How does a small protein grip a surface where greasy side chains, exposed backbone and charges of both signs lie side by side? It has to cover the nonpolar parts while giving a new partner to the polar groups it takes away from water. That is the problem posed by this site on the UPF0311 protein CSV77_09000, from Planococcaceae. Every structure and binding effect described here is computed rather than measured.

The target: MQFYNAPNLEFLCNMTLDVEVDFPVLKKTYNGSGRRIIGVTGGKLTGPKFEAKVLPGGSDWITVREDGTIIQDVKIVLETDDHETILMIYRGIRTGPKEILEKLNRGEKVPADQYYFRHAPIFETDSPKYDWMNKHIFVATGERLPSGVQYSIFTVK

The starting design, a 63-residue minibinder: MSKRVRYNPDSTPEEMAKAFKERLEELGITDEEDIEDRLFEYALVMGYEAYRKFLEYLAEYLK

Here is the predicted structure of the unmutated complex.
């Protein structure tokens, strides 16, 4: 018996977030990192098992490290199209070679395989229909697209 | 009045550039380094084509 088989991933949904762009900034804290507190004003999740909107009032408390690595720290609330409430919390990482991060920061197109952009959400709900989400681990890929940033979220089976 | 600018699927690069310029004027920001710092905050959240068009509109406004 092999000890290690890769877990199967099953597509859950695509997600976009609506955000404030004029948000509080700490350019550099005592340990050299920057912080941005990005308000989330909305968003949408669309997938074969459900559709949901992101309610206002959430936020992403990012850290920008000295090497340009971005750490996301997101708490948001979802309302499904059938009116169930799901909490979504995730930490993410966007990083890559210095030259690649500089291109991203200038708003240049960068192929997604040239940088690392991932997060691992957890979900919490009291919905019987969506209770299976309380009992799974998820992973997501992010990509900067022509019109915005998008995530594809997968259930780890 | 809310002074915070938002980015969502309905946002256009031209509207974002106008909002950026108006916000600079409101806050009295004229220094190039301060302007570049604020541009980073927009680049962080905008799509890459939207951001390029935003910069083109902004360049017209700042002439």
């Amino acid at each position: 018996m092999q000890f290690y088989n890769a877990p199967n991933l099953e597509f859950l949904c695509n997600m976009t977030l609506d955000v404030e762009v004029d948000f509080p900034v700490l350019k550099k804290t005592y340990n050299g990192s920057g912080r941005r507190i990005i308000g989330v004003t909305g968003g949408k999740l669309t997938g074969p098992k459900f559709e949901a909107k992101v309610l206002p009032g959430g936020s992403d408390w990012i850290t920008v490290r000295e090497d340009g690595t971005i750490i996301q720290d997101v708490k948001i609330v979802l309302e499904t199209d059938d009116h169930e409430t799901i909490l979504m919390i995730y930490r993410g990482i966007r990083t890559g070679p210095k030259e690649i991060l500089e291109k991203l920061n200038r708003g240049e197109k960068v192929p997604a395989d040239q940088y690392y952009f991932r997060h691992a959400p957890i979900f919490e709900t009291d919905s019987p229909k969506y209770d299976w989400m309380n009992k799974h681990i998820f992973v997501a890929t992010g990509e900067r697209l022509p019109s915005g940033v998008q995530y594809s979220i997968f259930t780890v089976k | 009045m809310s002074k915070r600018v938002r980015y969502n699927p309905d946002s256009t690069p031209e509207e974002m550039a106008k909002a950026f310029k108006e916000r600079l004027e409101e806050l009295g920001i004229t220094d190039e380094e301060d302007i570049e710092d604020r541009l980073f905050e927009y680049a962080l959240v905008m799509g890459y084509e939207a951001y390029r068009k935003f910069l083109e509109y902004l360049a017209e406004y700042l002439k």

Each trial makes one or more swaps in the incumbent, the best binder so far. Only a predicted improvement is carried forward.

## Trial 1: V5I

Binder Val5, in the opening loop, pairs its backbone with target Val21 and packs against it. Does V5I improve predicted binding?

Result: No, it is predicted to bind worse. Isoleucine keeps both interactions, so the contacts do not explain the loss.

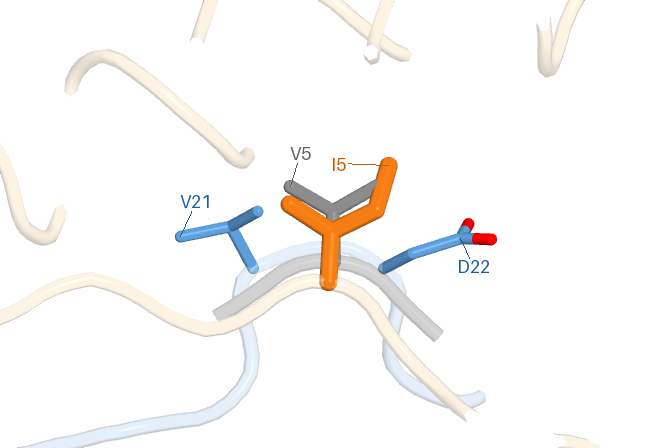
V5I beside target Val21 and Asp22, with the old side chain gray, the new one orange and target residues blue. Only one of the repeated predictions is pictured each time, with dashes for its possible hydrogen bonds; the text follows the consensus of the predictions, so the two can differ.

## Trial 2: L44Q

Leu44, in the binder's second helix, only grazes target Phe23, Ile38, Ile62, Ile70 and Arg94. Is L44Q likely to strengthen binding?

Result: Yes, a gain is predicted, and this becomes the incumbent. Gln44 lies against target Phe23 and Arg36, hydrogen-bonding to Arg36 and the Asn105 backbone. An amide can both donate and accept hydrogen bonds, which probably suits these polar partners. Elsewhere, binder Pro9 reaches target Thr16, while packing against target Lys27 and Arg106 is lost.

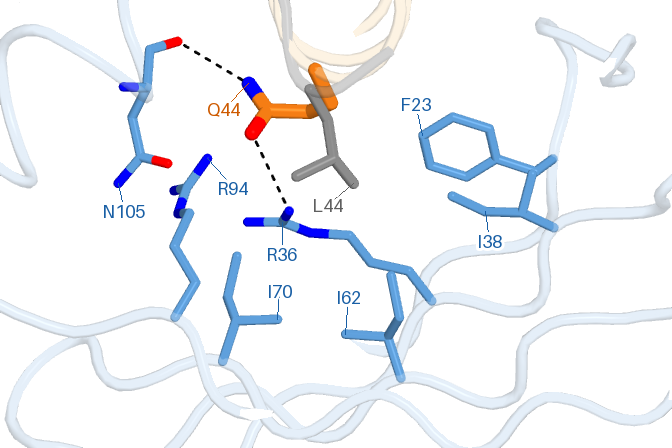
L44Q among target residues including Phe23, Arg36 and Asn105.

## Trial 3: Y48M

Tyr48, in the binder's third helix, rests on target Lys109, Arg144, Leu145 and Pro146, with a backbone hydrogen bond to Leu145. Can Y48M be regarded as beneficial?

Result: No, it is predicted to be highly detrimental. No reliable bound arrangement emerges. A slender methionine probably cannot cover the surface that the broad ring does.

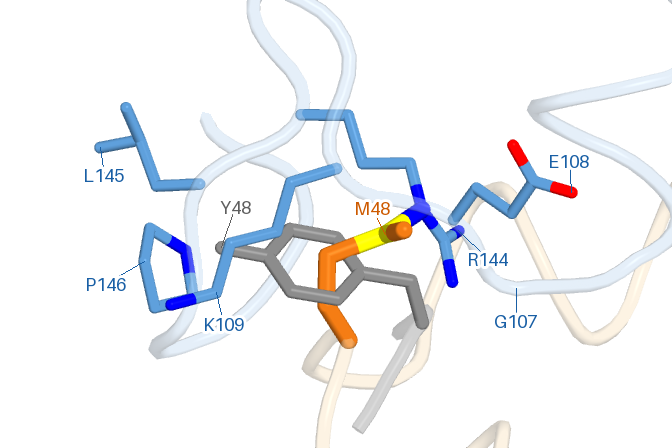
Y48M near target Lys109, Arg144, Leu145 and Pro146.

## Trial 4: R38M

Binder Arg38, in the second helix, forms a salt bridge with target Asp22. How would you describe the impact of R38M?

Result: Strongly negative, as modelled. The binder's placement becomes uncertain, plausibly because a neutral side chain cannot answer the aspartate's charge.

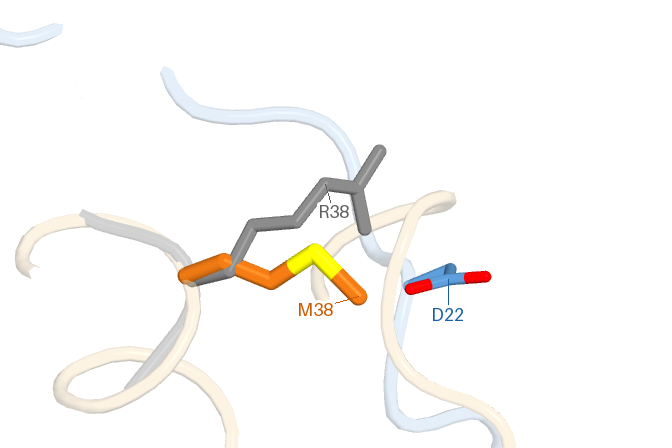
R38M, laid onto the earlier design's pose, beside target Asp22.

## Trial 5: M46Q

Binder Met46, in the loop after the second helix, brushes target Arg144 and Gly148. What is the predicted effect of M46Q?

Result: Negative, and by a wide margin. There is no trustworthy complex to inspect, but the position may need nonpolar character despite its light contact.

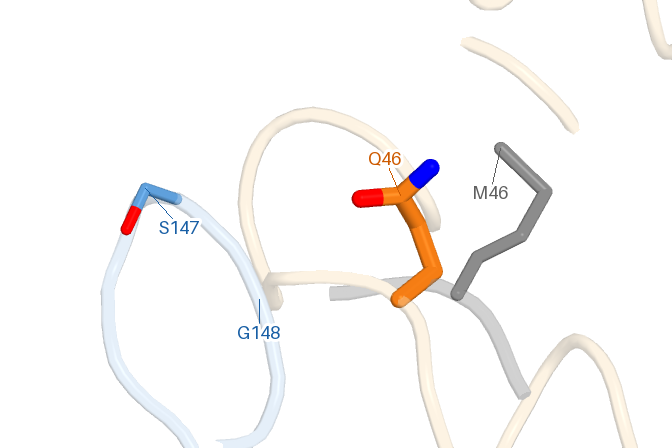
M46Q next to target Ser147 and Gly148.

## Trial 6: E41R

Binder Glu41, in the second helix, lies against target Phe23 and Val25, close to Asp22. Does E41R make the binder bind better?

Result: Yes, predicted binding goes up, and the swap is kept. Arg41 retains the packing and adds a hydrogen bond to the target's Phe23 backbone. Replacing an acid near another acid with a hydrogen-bond donor is the likely benefit.

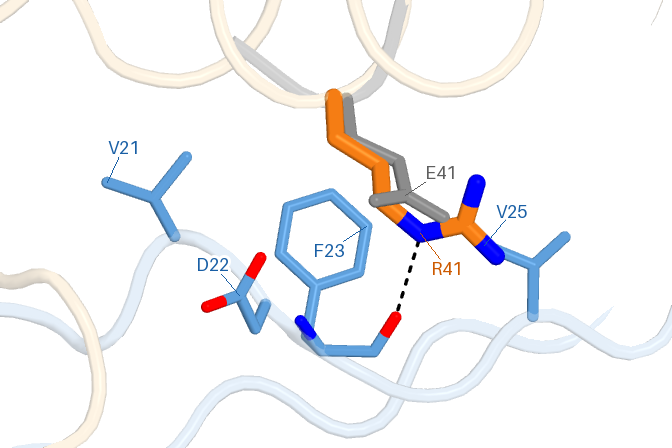
E41R with target Val21, Asp22, Phe23 and Val25.

## Trial 7: R6M, M16I, Y42V, A43S

Binder Arg6 touches target Thr41. Met16, in the binder's first helix, skims target Val21. In its second helix, Tyr42 presses on that same valine and the Ala43 backbone bonds to target Arg144. Are R6M, M16I, Y42V and A43S together likely to strengthen binding?

Result: No, they are expected to weaken it greatly. The binder cannot be placed with confidence, and no single swap can be blamed.

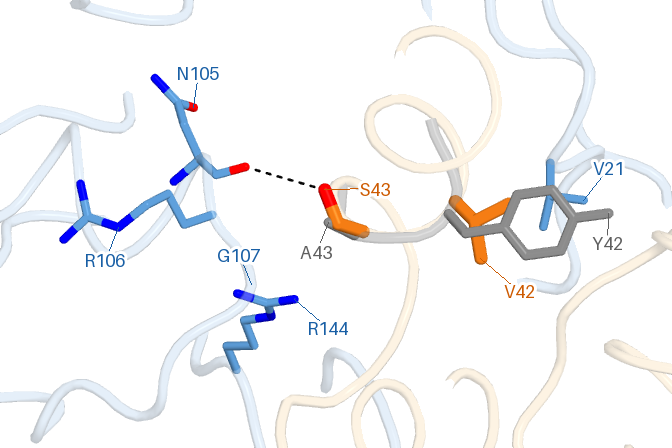
A43S and Y42V near target Val21, Asn105 and Arg144.

## Trial 8: Y51I

Binder Tyr51, in the third helix, lies over target Gly107. Can Y51I be regarded as helpful for engaging the target?

Result: No, it is computed to be very harmful. Isoleucine still reaches that glycine, though binder Pro9 leaves target Ser147. A flat ring may cover glycine's exposed backbone better, but the contacts hardly explain so large a drop.

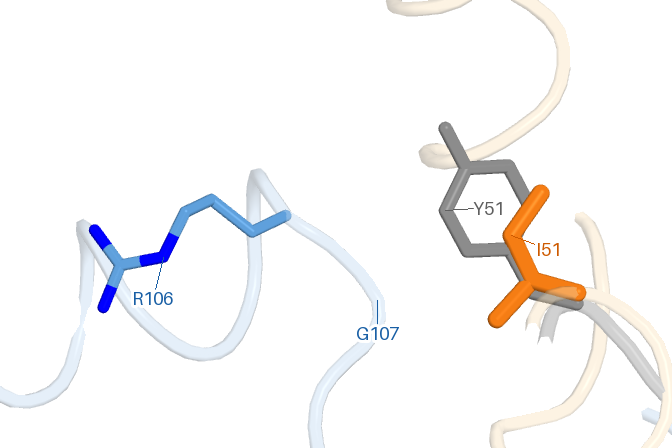
Y51I beside target Arg106 and Gly107.

## Trial 9: P9E

Binder Pro9, in the opening loop, touches target Thr16 and Ser147. How would you describe the impact of P9E?

Result: Negligible, by prediction, so the incumbent stays. Glu9 trades the packing for a salt bridge with target Lys44, and the two may roughly cancel.

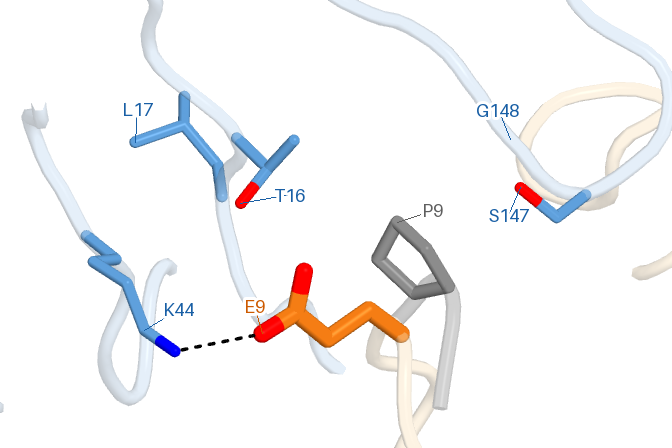
P9E with target Thr16, Lys44 and Ser147.

## Trial 10: Y7L, R38L, R41S, Q44E

Binder Tyr7 hydrogen-bonds to target Val19 and Ser147, and binder Arg38 pairs with target Asp22. The binder's Arg41 bonds to target Phe23, and its Gln44 to target Arg36, Asn105 and Arg144. What is the predicted effect of combining Y7L, R38L, R41S and Q44E?

Result: Negative, severely so. No dependable complex is found. Changing so many polar contacts at once may be too much, though each swap's share is unknown.

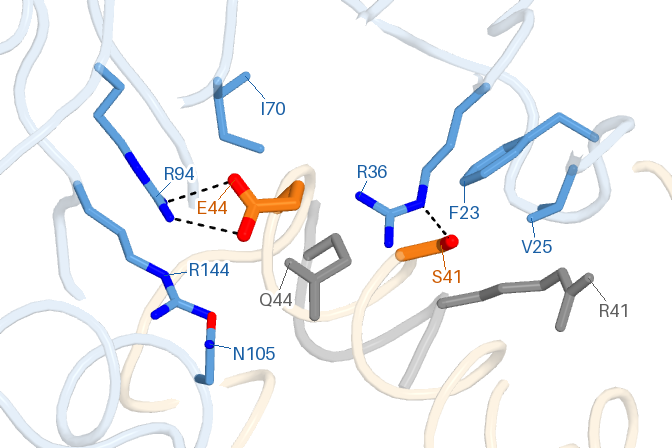
Q44E and R41S near target Phe23, Val25, Arg36 and Asn105.

## Trial 11: P9E, F40E, R41Q, M46L

Binder Pro9 touches target Thr16 and Ser147, and Phe40, in the binder's second helix, covers target Arg36 and Asn105. Binder Arg41 engages target Phe23 and Val25, while binder Met46 grazes target Arg144 and Gly148. Do P9E, F40E, R41Q and M46L together make it bind better?

Result: Yes, predicted binding rises, and all four enter the incumbent. Gln41 keeps the packing and bonds to the backbones of both target Val21 and Phe23. The Leu46 backbone bonds to target Arg144, as binder Gln44 gives up its own such bond. Glu9 and Glu40 make only glancing contact, while binder Arg4 and Val5 gain packing around target Asp22. The added backbone bonding may help, but no swap can take the credit alone.

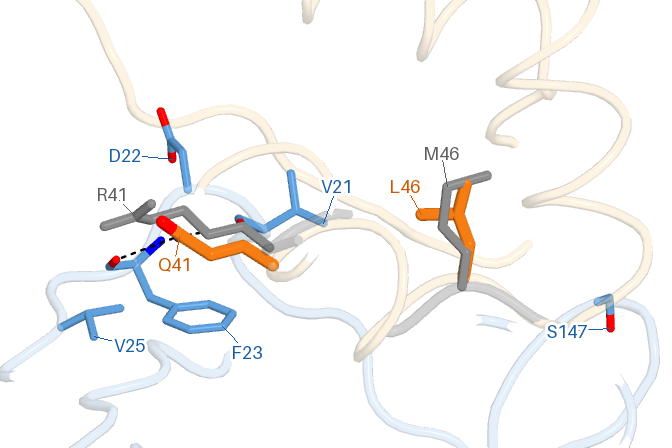
R41Q and M46L with target Val21, Phe23, Val25 and Ser147.

## Trial 12: Y7L

Binder Tyr7, in the opening loop, pairs backbones with target Val19. It also leans on target Ser147 and hydrogen-bonds to its backbone. Is Y7L alone likely to strengthen binding?

Result: No, much weaker binding is predicted. Leu7 keeps the pairing and packs against target Val19, but loses Ser147. Binder Gly47 also loses its bond to that serine, and binder Glu33 its salt bridge with target Lys27. Tyrosine may hold two parts of the interface together.

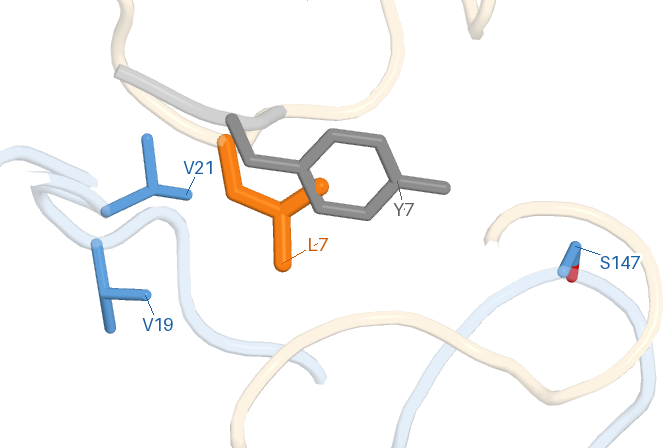
Y7L beside target Val19, Val21 and Ser147.

## Trial 13: Y7F

Binder Tyr7 still links target Val19 and Ser147. Can Y7F, which removes only the hydroxyl, be regarded as beneficial?

Result: No, it is predicted to be detrimental, though less so than leucine. Phe7 keeps the backbone pairing and rests on target Val21, but neither it nor binder Gly47 bonds to target Ser147. The comparison suggests that ring and hydroxyl each contribute.

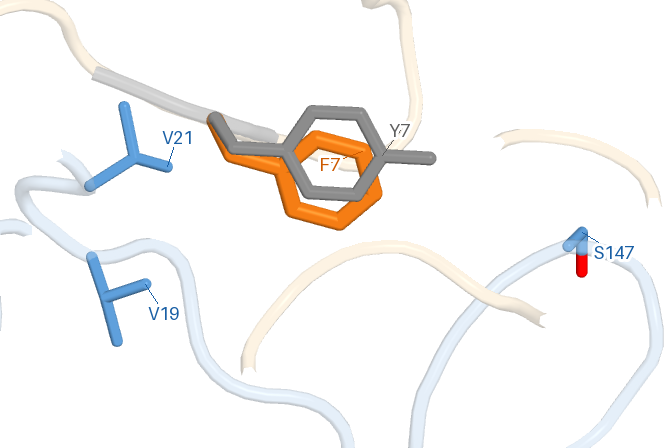
Y7F beside target Val19, Val21 and Ser147.

## Trial 14: R6S, R23Y, V45F, G47M

Binder Arg6 touches target Thr41, and Arg23, in the binder's first helix, pairs with target Asp22. Binder Val45 sits on target Val19 and Val21, and the binder's loop residue Gly47 shares a backbone bond with target Ser147. How would you describe the joint impact of R6S, R23Y, V45F and G47M?

Result: Very negative, in the prediction. The binding geometry is left in doubt. Crowding at positions 45 and 47 or a lost salt bridge could be responsible.

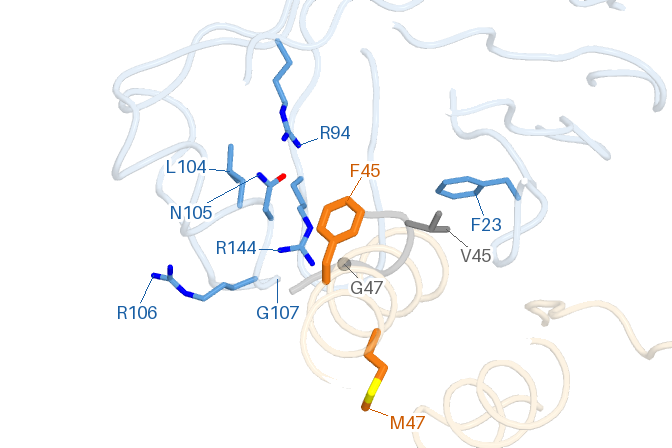
V45F and G47M, laid onto the earlier design's pose, near target Phe23, Arg94 and Arg144.

## Trial 15: M16E

Binder Met16, in the first helix, now packs against target Val21. What is the predicted effect of M16E?

Result: Negative, and heavily. No convincing complex forms, perhaps because a charge pressed against valine gives up water and gains no partner.

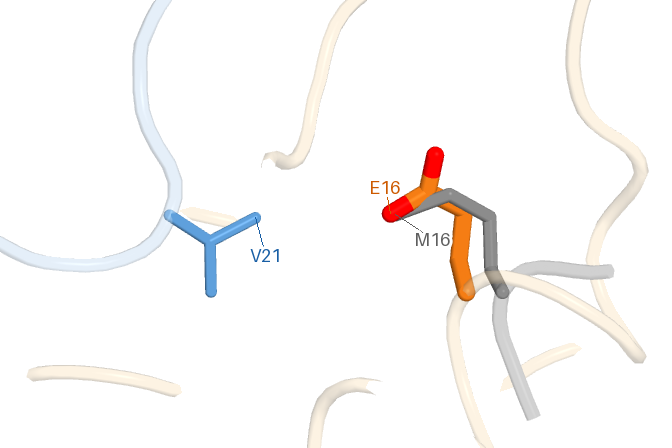
M16E next to target Val21.

## Trial 16: L46D

The binder's loop residue Leu46 bonds to target Arg144 through its backbone. Does L46D make the binder bind better?

Result: No, predicted binding is far worse, with no reliable placement. An acid near arginine sounds attractive, but a backbone bond says little about where the side chain points. Together with the glutamine result, this suggests a need for a nonpolar residue.

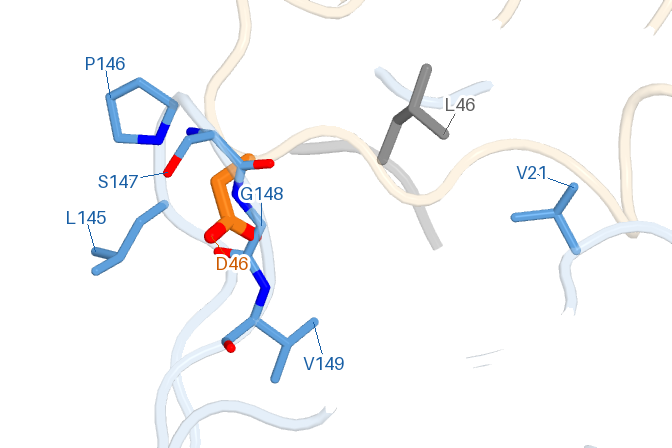
L46D, laid onto the earlier design's pose, with target Val21 and Leu145 through Val149.

## Trial 17: V5A, R38I, E40R, A43I

Binder Val5 lies on target Val21 and Asp22, and binder Arg38 pairs with that aspartate. The binder's Glu40 brushes target Asn105, and its Ala43 backbone bonds to target Arg144. Are V5A, R38I, E40R and A43I likely to strengthen binding?

Result: No, a large loss is expected, and the bound position is unclear. Removing Arg38 is costly in Trial 4 and may be again, though the other swaps could contribute.

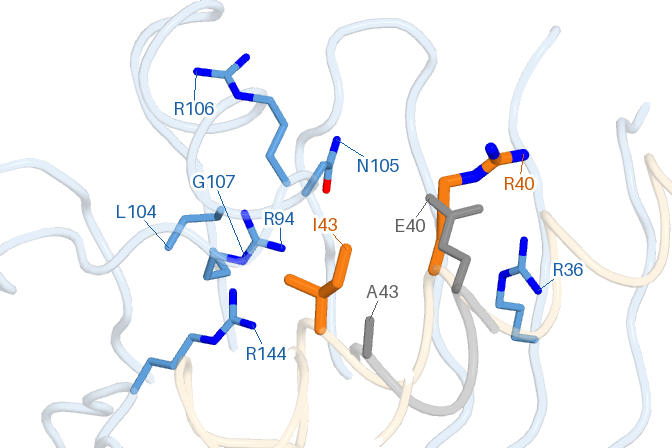
A43I and E40R near target Arg36, Asn105 and Arg144.

## Trial 18: Y48E

Binder Tyr48 covers target Lys109, Arg144, Leu145 and Pro146, now with backbone bonds to the latter two. Can Y48E be regarded as beneficial?

Result: No, it is modelled as severely detrimental, and yields no credible complex. As with methionine, the ring's packing is probably missed, and nearby positive charges do not appear to compensate.

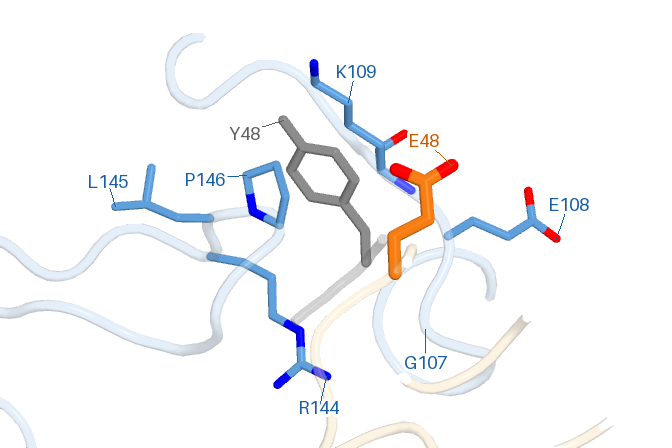
Y48E near target Lys109, Arg144, Leu145 and Pro146.

## Trial 19: Y7Q

Binder Tyr7 hydrogen-bonds to the backbones of target Val19 and Ser147. How would you describe the impact of Y7Q?

Result: Sharply negative, as computed. Gln7 keeps only the backbone pairing with target Val19. Binder Gln44 regains its bond to target Arg144, but some packing on target Glu20 and Asp22 goes, as does binder Glu33's salt bridge. Polarity alone apparently cannot replace a hydroxyl held out on a rigid ring.

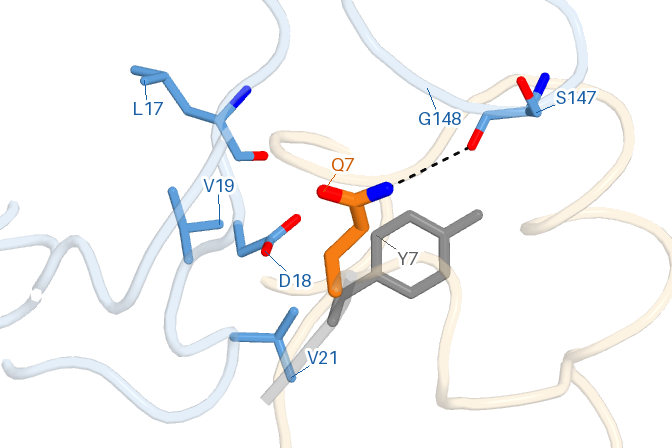
Y7Q among target residues including Val19, Val21 and Ser147.

## What the target wants

The best design is the one from Trial 11. It differs from the start by P9E, F40E, E41Q, L44Q and M46L, and is predicted to bind far better, with a confidently modelled interface.

Its sequence: MSKRVRYNEDSTPEEMAKAFKERLEELGITDEEDIEDRLEQYAQVLGYEAYRKFLEYLAEYLK

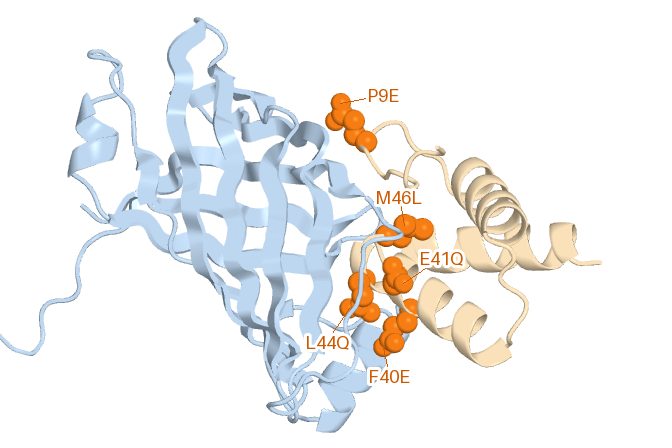
The final complex, with the target pale blue, the binder pale orange and side chains that differ from the start as orange spheres.

The predictions favor a binder that satisfies the target's exposed backbone. Binder positions 5 and 7 pair with target Val21 and Val19, and positions 47 to 50 with target Leu145 to Ser147. Side chains that donate hydrogen bonds extend this pattern: glutamine at 44, and glutamine or arginine at 41.

They also favor tyrosine at binder positions 7, 48 and 51, and arginine at 38, facing target Asp22. Around target Val21, the best design keeps its own Val5, Met16, Tyr42 and Val45, although the last two are never tested singly. Position 46 does best with a nonpolar side chain such as leucine or methionine.

The predictions argue against replacing those three tyrosines, placing an acid at 16 or 41, making 46 polar, or enlarging the valine at 5 to isoleucine. They also show that a new salt bridge need not be a gain when it comes at the price of packing.